# Designing a minibinder against a Sphingomonas DUF6894 protein

The binder covered a surface of the target, a DUF6894 domain-containing protein from Sphingomonas, where a helix lay beside strands and loops, presenting hydrophobic side chains among polar and acidic ones. The binder itself had 82 residues and three helices. All structures and binding outcomes here were predicted by computation rather than measured.

Target sequence: MLRYFFYIRDGQTFVDLQGTELADIHAAKREAVQFAGHLLSDQPDTAWDGTKWVLRVTDANDLTLFSLTFFATDGAVNCH

Starting binder: EPVLSRRILERIVRKEFGRRNLGLIKRIIRYYTAAILHERWRAAGLGEPSEEEELEIMKRATREADRYMEEVFEIIEELEAA

Co-folded model of the target and the binder:
């Protein structure tokens, strides 16, 4: 069990002051995807604002363990 | 005045209930609480919050999410009884 901290940058900063105890890094990756999925599905227009959506997960020492990045692009031929 | 309405809490819980992950629900609640507090900051004409002010927004969002968990448990209980 380690404590993992979840940070989001999407036009504002979400800072995790609390953290969550999870069994291992695989559990943390699943948690990150579930968290991201909930937020992105609630705000479907966010993916098309041209802004990267980044979720960064750290340990208790602020060491980045992994990041998720969501960035949508139009096709080169038919942008509209 | 509460930052999140009961209706928003119900929407979050209904969407995530099948996963039975209270930690995830609480983190989502913290996110939306912080988002609304940030919007209120900007609507007050205060500009961009400083690093210290951002930390205070997040501290408040954390306290509010802890408080909301009582309503979350009620909502879960209602869903399980249905």
């Amino acid at each position: 069990m380690l404590r993992y901290f979840f940070y989001i940058r999407d036009g504002q900063t979400f800072v995790d002051l609390q953290g969550t105890e999870l069994a291992d890094i695989h559990a943390a990756k699943r948690e990150a995807v579930q968290f991201a999925g909930h937020l992105l599905s609630d705000q479907p227009d966010t993916a098309w604002d041209g802004t990267k959506w980044v979720l960064r997960v750290t340990d208790a020492n602020d060491l980045t363990l992994f990041s998720l990045t969501f960035f949508a692009t139009d096709g080169a031929v038919n942008c509209h | 005045e509460p930052v999140l309405s009961r209706r928003i809490l119900e929407r979050i819980v209904r969407k995530e209930f099948g996963r039975r992950n209270l930690g995830l629900i609480k983190r989502i609640i913290r996110y939306y609480t912080a988002a609304i507090l940030h919007e209120r900051w900007r609507a007050a004409g205060l500009g961009e919050p400083s690093e210290e002010e951002e930390l205070e927004i997040m501290k408040r969002a954390t306290r509010e999410a802890d408080r909301y968990m009582e309503e979350v448990f009620e909502i879960i209980e209602e869903l399980e009884a249905a």

Each variant was made from the running best, initially the starting binder, and compared with it. Changes were carried forward only where stated.

Variant 1. Introducing lysine 26 to leucine, isoleucine 28 to histidine and alanine 34 to glutamine was predicted to weaken binding greatly. No reliable binding arrangement emerged. Binder Ile28 had rested against target Phe35 and His38, while the other two positions contributed little contact. A polar histidine may have suited that site poorly, although its effect was not isolated.

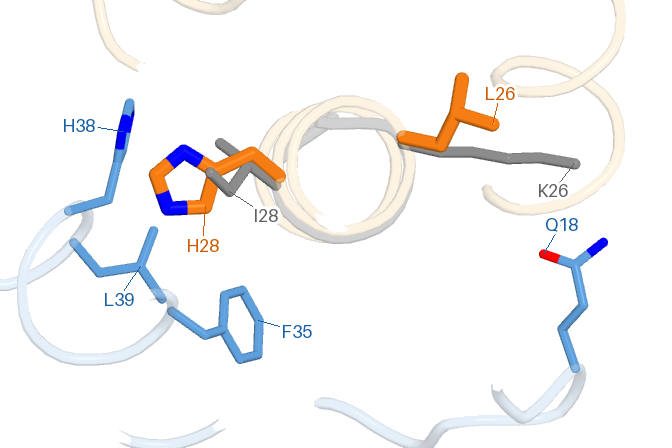
Isoleucine 28 to histidine and lysine 26 to leucine, overlaid on the earlier pose, with old side chains gray, new ones orange, and target Gln18, Phe35, His38 and Leu39 blue. Each close-up shows one of several predicted models, with close polar atoms joined by dashes; the text counts only contacts that most of the models share.

Variant 2. The expected effect on affinity of asparagine 21 to proline and tyrosine 31 to phenylalanine was strongly detrimental. The binder could not be placed with confidence. Its Asn21 had hydrogen-bonded to target Glu31, and its Tyr31 to target Asp10. Neither replacement could supply those bonds, and proline may also have distorted the loop.

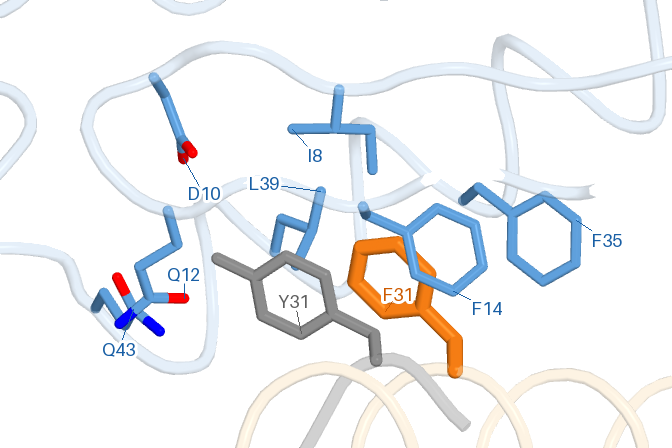
Tyrosine 31 to phenylalanine, near target Ile8, Asp10, Phe14, Phe35 and Leu39.

Variant 3. Binding was evaluated for isoleucine 12 to lysine, lysine 15 to histidine and glutamate 16 to glutamine, which hurt predicted binding badly. Binder Lys12 gained a salt bridge to target Asp42, but position 15 lost its own, along with hydrogen bonds to target Ser41 and the His38 backbone. Histidine probably lacked the reach and charge to maintain that network.

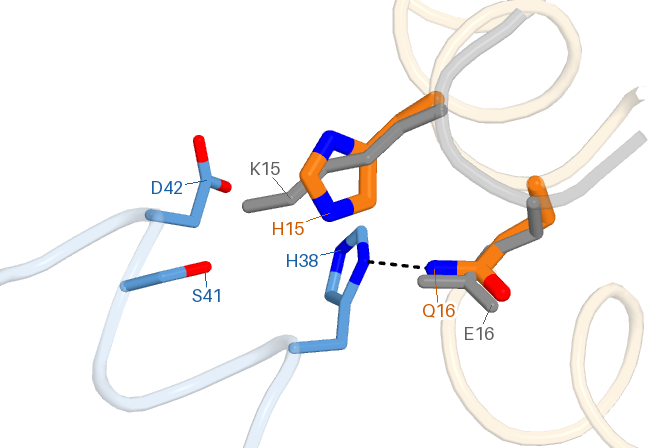
Lysine 15 to histidine and glutamate 16 to glutamine, near target His38, Ser41 and Asp42.

Variant 4. In the modelled complex, the variant with arginine 27 to lysine and tyrosine 32 to arginine bound about as favorably as the running best. Binder Lys27 lost contact with target Phe14 but kept the salt bridge to Glu31 and hydrogen bond to Thr20. Binder Arg32 traded tyrosine's packing and hydrogen bond for a salt bridge to target Asp42, apparently a fair exchange.

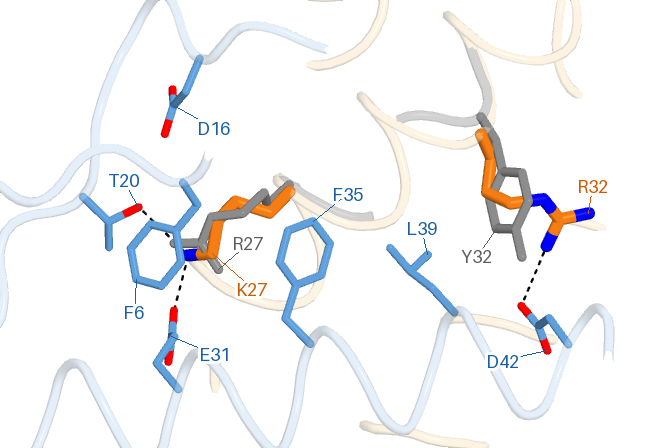
Arginine 27 to lysine and tyrosine 32 to arginine, near target Thr20, Glu31 and Asp42.

Variant 5. For glutamate 16 to threonine, arginine 19 to leucine and aspartate 66 to threonine, the computed verdict was strongly unfavorable. Binder position 16 lost its hydrogen bond to target His38, and position 19 only grazed target Gln34. Binder Lys15 also lost its hydrogen bonds, suggesting that these neighboring polar contacts depended on one another.

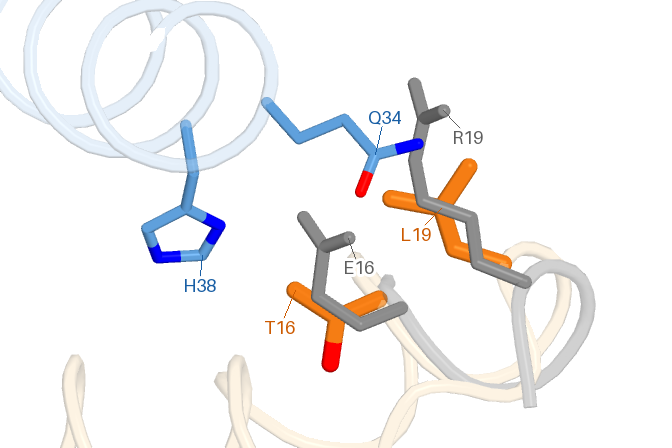
Glutamate 16 to threonine and arginine 19 to leucine, near target Gln34 and His38.

Variant 6. Calculations indicated that asparagine 21 to aspartate, binder histidine 38 to leucine and methionine 58 to histidine were together roughly neutral toward complex formation. Binder Asp21 put a like charge beside target Glu31, and binder His58 touched only target Val15, where methionine had also reached Phe14 and Leu17. A new backbone hydrogen bond from binder Leu24 to target Glu31 may have compensated.

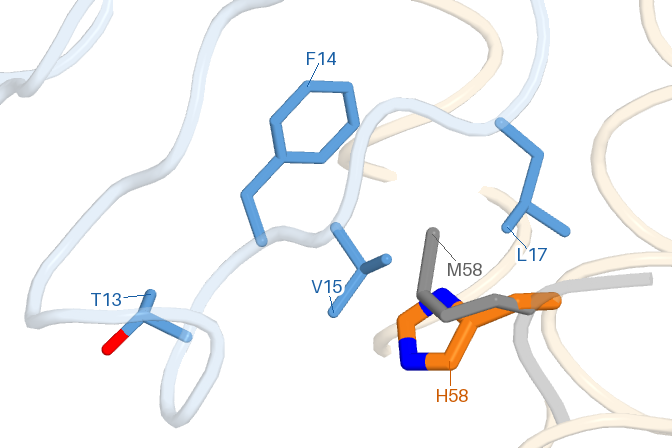
Methionine 58 to histidine, near target Thr13, Phe14, Val15 and Leu17.

Variant 7. Introducing arginine 11 to serine, lysine 26 to glutamate and isoleucine 28 to leucine was predicted to weaken binding. Binder Leu28 kept isoleucine's contacts and added target Leu39, but position 11 lost its salt bridge to target Asp42. Making the binder more negative beside an acidic surface was a plausible cost.

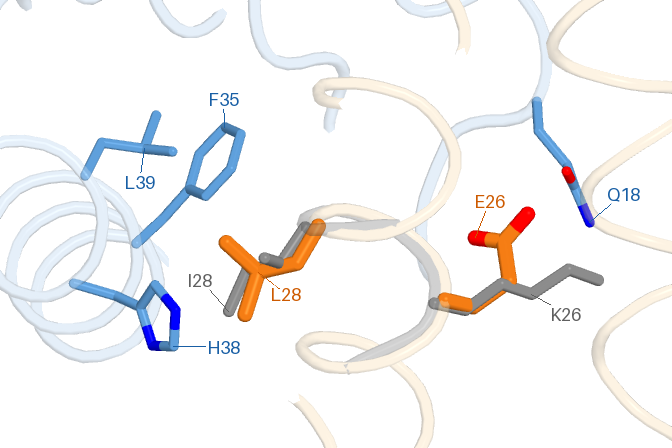
Isoleucine 28 to leucine and lysine 26 to glutamate, near target Gln18, Phe35, His38 and Leu39.

Variant 8. The expected effect on affinity of leucine 24 to isoleucine, leucine 55 to phenylalanine and methionine 58 to phenylalanine was detrimental. The new rings preserved the old contacts, and binder Phe58 added target Thr13. However, binder positions 24 and 31 both lost contact with target Phe35, which may have outweighed that gain.

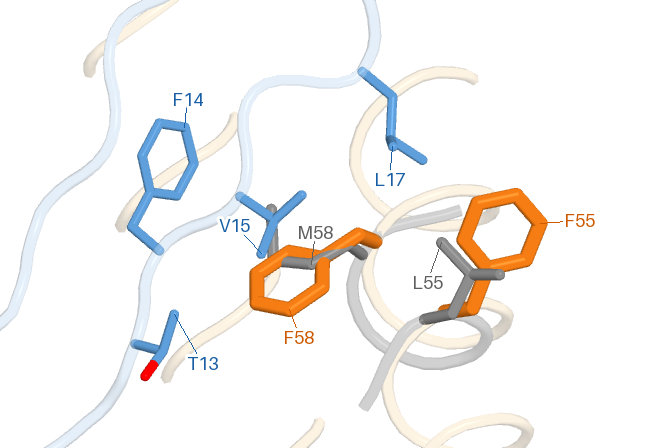
Methionine 58 and leucine 55 to phenylalanine, near target Thr13, Phe14, Val15 and Leu17.

Variant 9. Binding was evaluated for leucine 24 to isoleucine, arginine 30 to lysine and glutamate 54 to alanine, which hurt predicted binding severely. The binder's placement became uncertain. Its Arg30 had contacted target Phe14, Asp16 and Gln18, a role lysine may not have filled, but Ile24, shared with variant 8, was also suspect.

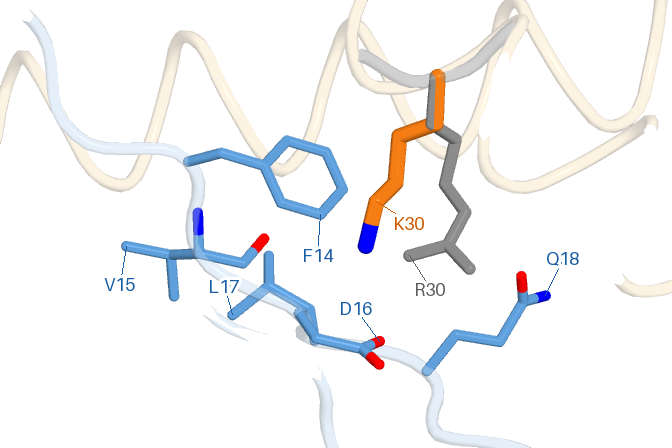
Arginine 30 to lysine, overlaid on the earlier pose, near target Phe14, Asp16 and Gln18.

Variant 10. In the modelled complex, the variant with tyrosine 31 to arginine and lysine 59 to arginine bound far less favorably than the running best. No dependable pose was found. Binder Tyr31 had nestled among target Ile8, Phe14, Phe35 and Leu39, so a charge in that hydrophobic pocket was a likelier cause than the conservative change at 59.

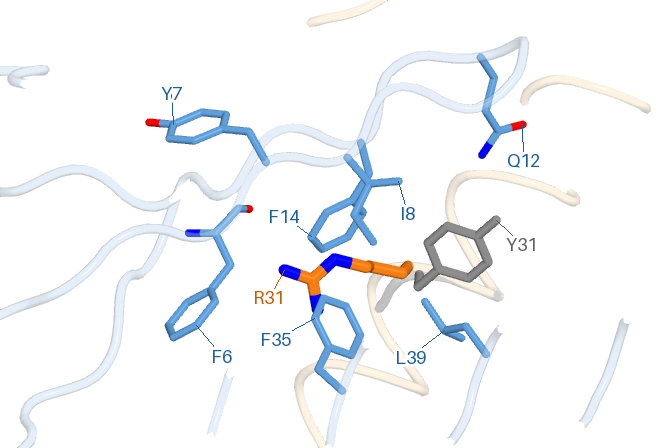
Tyrosine 31 to arginine, overlaid on the earlier pose, near target Ile8, Phe14, Phe35 and Leu39.

Variant 11. For arginine 19 to glutamine and glutamate 54 to aspartate, the computed verdict was about neutral. Binder position 19 exchanged packing against target Gln34 for a hydrogen bond, and position 54 lost only a glancing contact with target Thr13. Both sites seemed to tolerate these polar replacements.

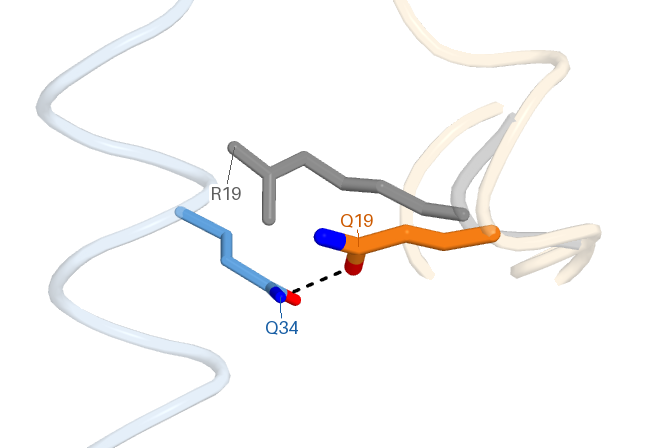
Arginine 19 to glutamine, near target Gln34.

Variant 12. Calculations indicated that lysine 15 to serine, arginine 27 to valine and tyrosine 32 to leucine strongly disfavored complex formation. The complex could not be modelled reliably. The original side chains had formed salt bridges or hydrogen bonds with target Thr20, Glu31, His38, Ser41 and Asp42, so the shorter, uncharged replacements probably removed several anchors at once.

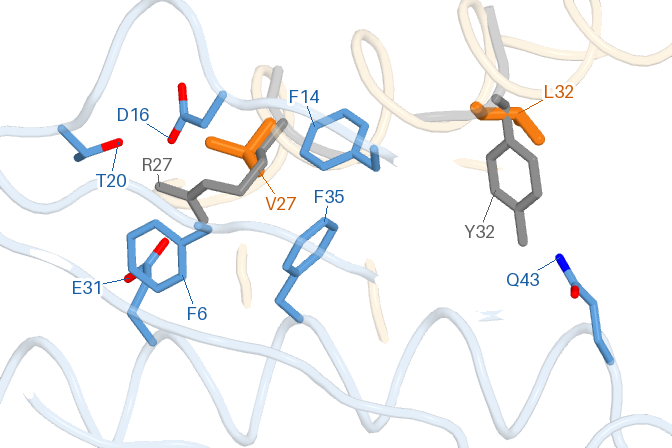
Arginine 27 to valine and tyrosine 32 to leucine, overlaid on the earlier pose, near target Phe6, Glu31 and Phe35.

Variant 13. Introducing arginine 11 to histidine, arginine 19 to aspartate and alanine 34 to glycine was predicted to weaken binding. Binder His11 met target Asp42 with a hydrogen bond instead of a salt bridge, and binder Asp19 hydrogen-bonded to target Gln34. Lost positive charge, or glycine loosening the second helix, could have been responsible.

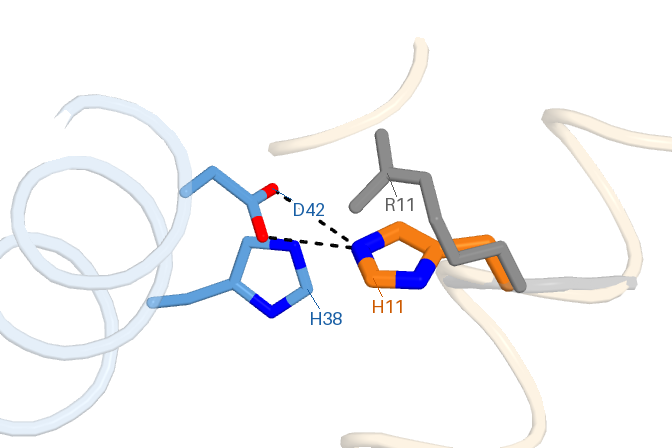
Arginine 11 to histidine, near target His38 and Asp42.

Variant 14. The expected effect on affinity of alanine 35 to lysine and methionine 58 to histidine was beneficial, and this variant became the running best. Binder His58 kept methionine's packing while hydrogen-bonding to the backbone of target Thr13 and Val15, chemistry suited to an exposed strand. Binder Lys35 only brushed target Gln12 and Gln43, while binder His38 settled against that same Gln12. Histidine 58 had made no such bonds in variant 6, so any benefit from it apparently depended on context.

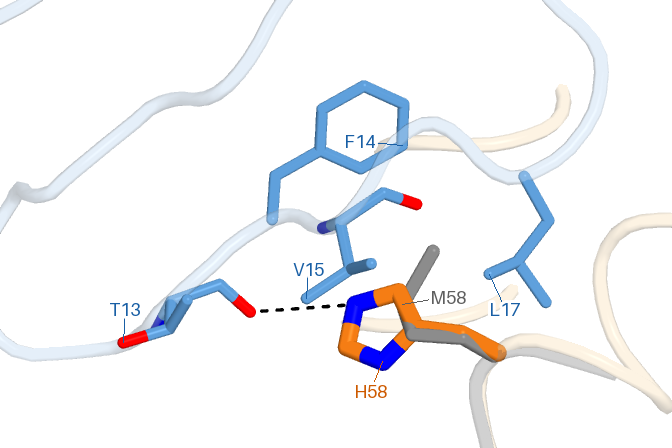
Methionine 58 to histidine, near target Thr13, Phe14, Val15 and Leu17.

Variant 15. Binding was evaluated for glutamate 1 to serine, arginine 30 to methionine and isoleucine 36 to lysine, which helped predicted binding, and all were carried forward. Binder Met30 stayed against target Phe14 but gave up arginine's salt bridge to Asp16, while binder Lys26 took over the hydrogen bond to target Gln18. Positions 1 and 36 made no lasting contact, and the contacts alone did not explain the gain.

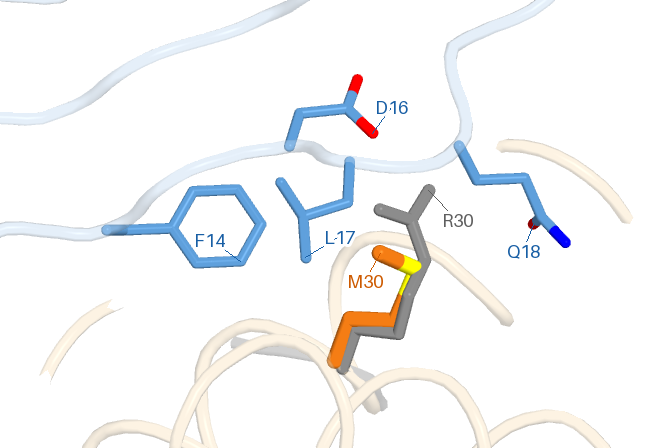
Arginine 30 to methionine, near target Phe14, Asp16 and Gln18.

Variant 16. In the modelled complex, the variant with binder histidine 38 to leucine and arginine 40 to glutamate bound about as favorably as the running best. Binder position 38 loosened its contact with target Gln12, which was apparently dispensable, and position 40 remained outside the interface.

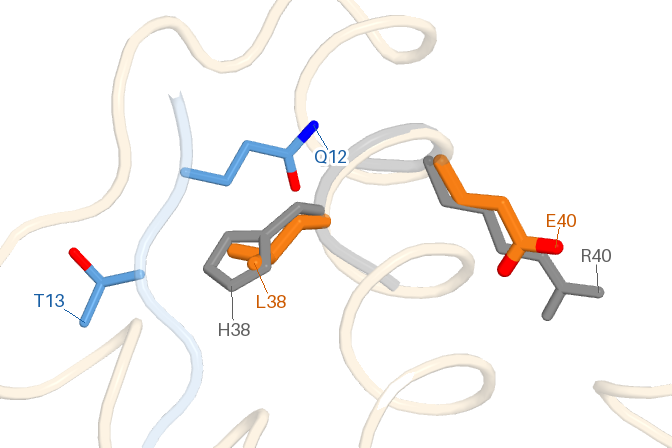
Binder histidine 38 to leucine and arginine 40 to glutamate, with target Gln12 and Thr13.

Variant 17. For tryptophan 41 to phenylalanine and glutamate 70 to proline, the computed verdict was about neutral. Neither position engaged the target steadily before or after, which probably explained the result, although proline generally destabilizes helices.

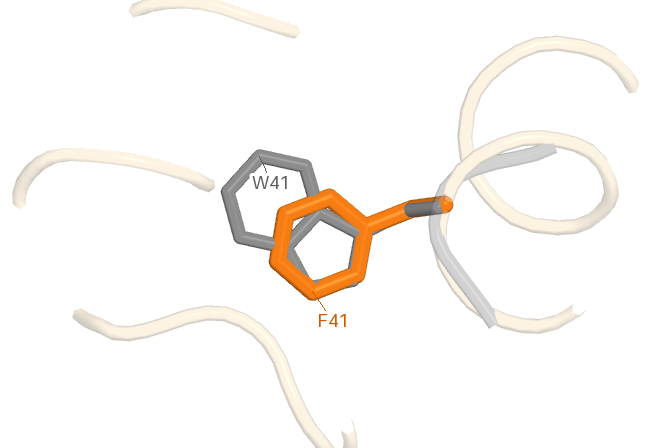
Tryptophan 41 to phenylalanine, with no target residue close enough to draw.

Variant 18. Calculations indicated that glutamate 16 to leucine and arginine 27 to glutamine strongly disfavored complex formation. Binder Gln27 retained target Phe35 but lost Phe6, Phe14, Thr20 and the Glu31 salt bridge. Binder Leu16 could not hydrogen-bond to target His38, and binder Lys15 lost its hydrogen bonds, as in variant 5. Both changes probably contributed.

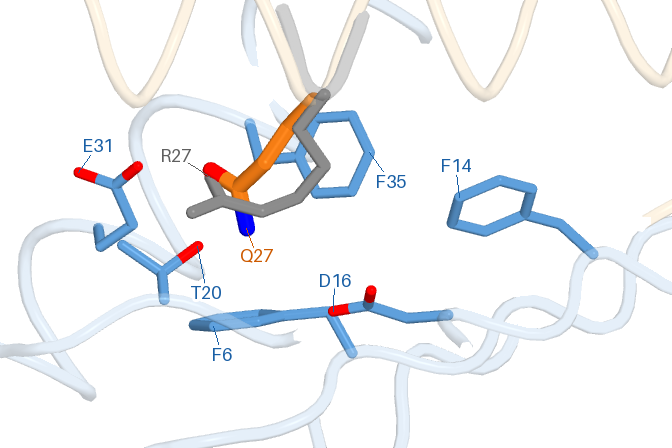
Arginine 27 to glutamine, near target Phe6, Phe14, Thr20, Glu31 and Phe35.

The best design overall was variant 15, which had a confidently modelled interface and far better predicted binding than the start. It carried glutamate 1 to serine, arginine 30 to methionine, alanine 35 to lysine, isoleucine 36 to lysine and methionine 58 to histidine.

Final binder: SPVLSRRILERIVRKEFGRRNLGLIKRIIMYYTAKKLHERWRAAGLGEPSEEEELEIHKRATREADRYMEEVFEIIEELEAA

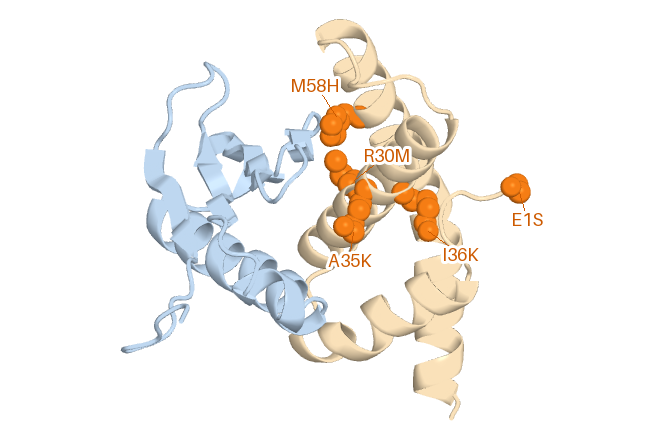
The final complex, with the target pale blue, the binder pale orange and side chains that differ from the start as orange spheres.

The predictions favored an interface centered on the binder's second helix. There, Tyr31 filled a hydrophobic pocket while bonding to target Asp10, the aliphatic Leu24 and Ile28 covered target Phe35, and a long positive side chain at 27 paired with target Glu31. Tyrosine or arginine at 32 engaged target Asp42, and methionine at 30 sufficed against target Phe14. On one flank, binder Lys15 and Glu16 supplied a polar network around target His38. On the other, binder His58 combined packing with hydrogen bonds to the target's strand backbone.

The predictions disfavored variants that replaced binder Lys15, Glu16, Leu24 or Tyr31, removed the positive charge at 11 or 27, or put a polar ring at 28. Because every variant combined changes, these preferences for single positions remained inferences.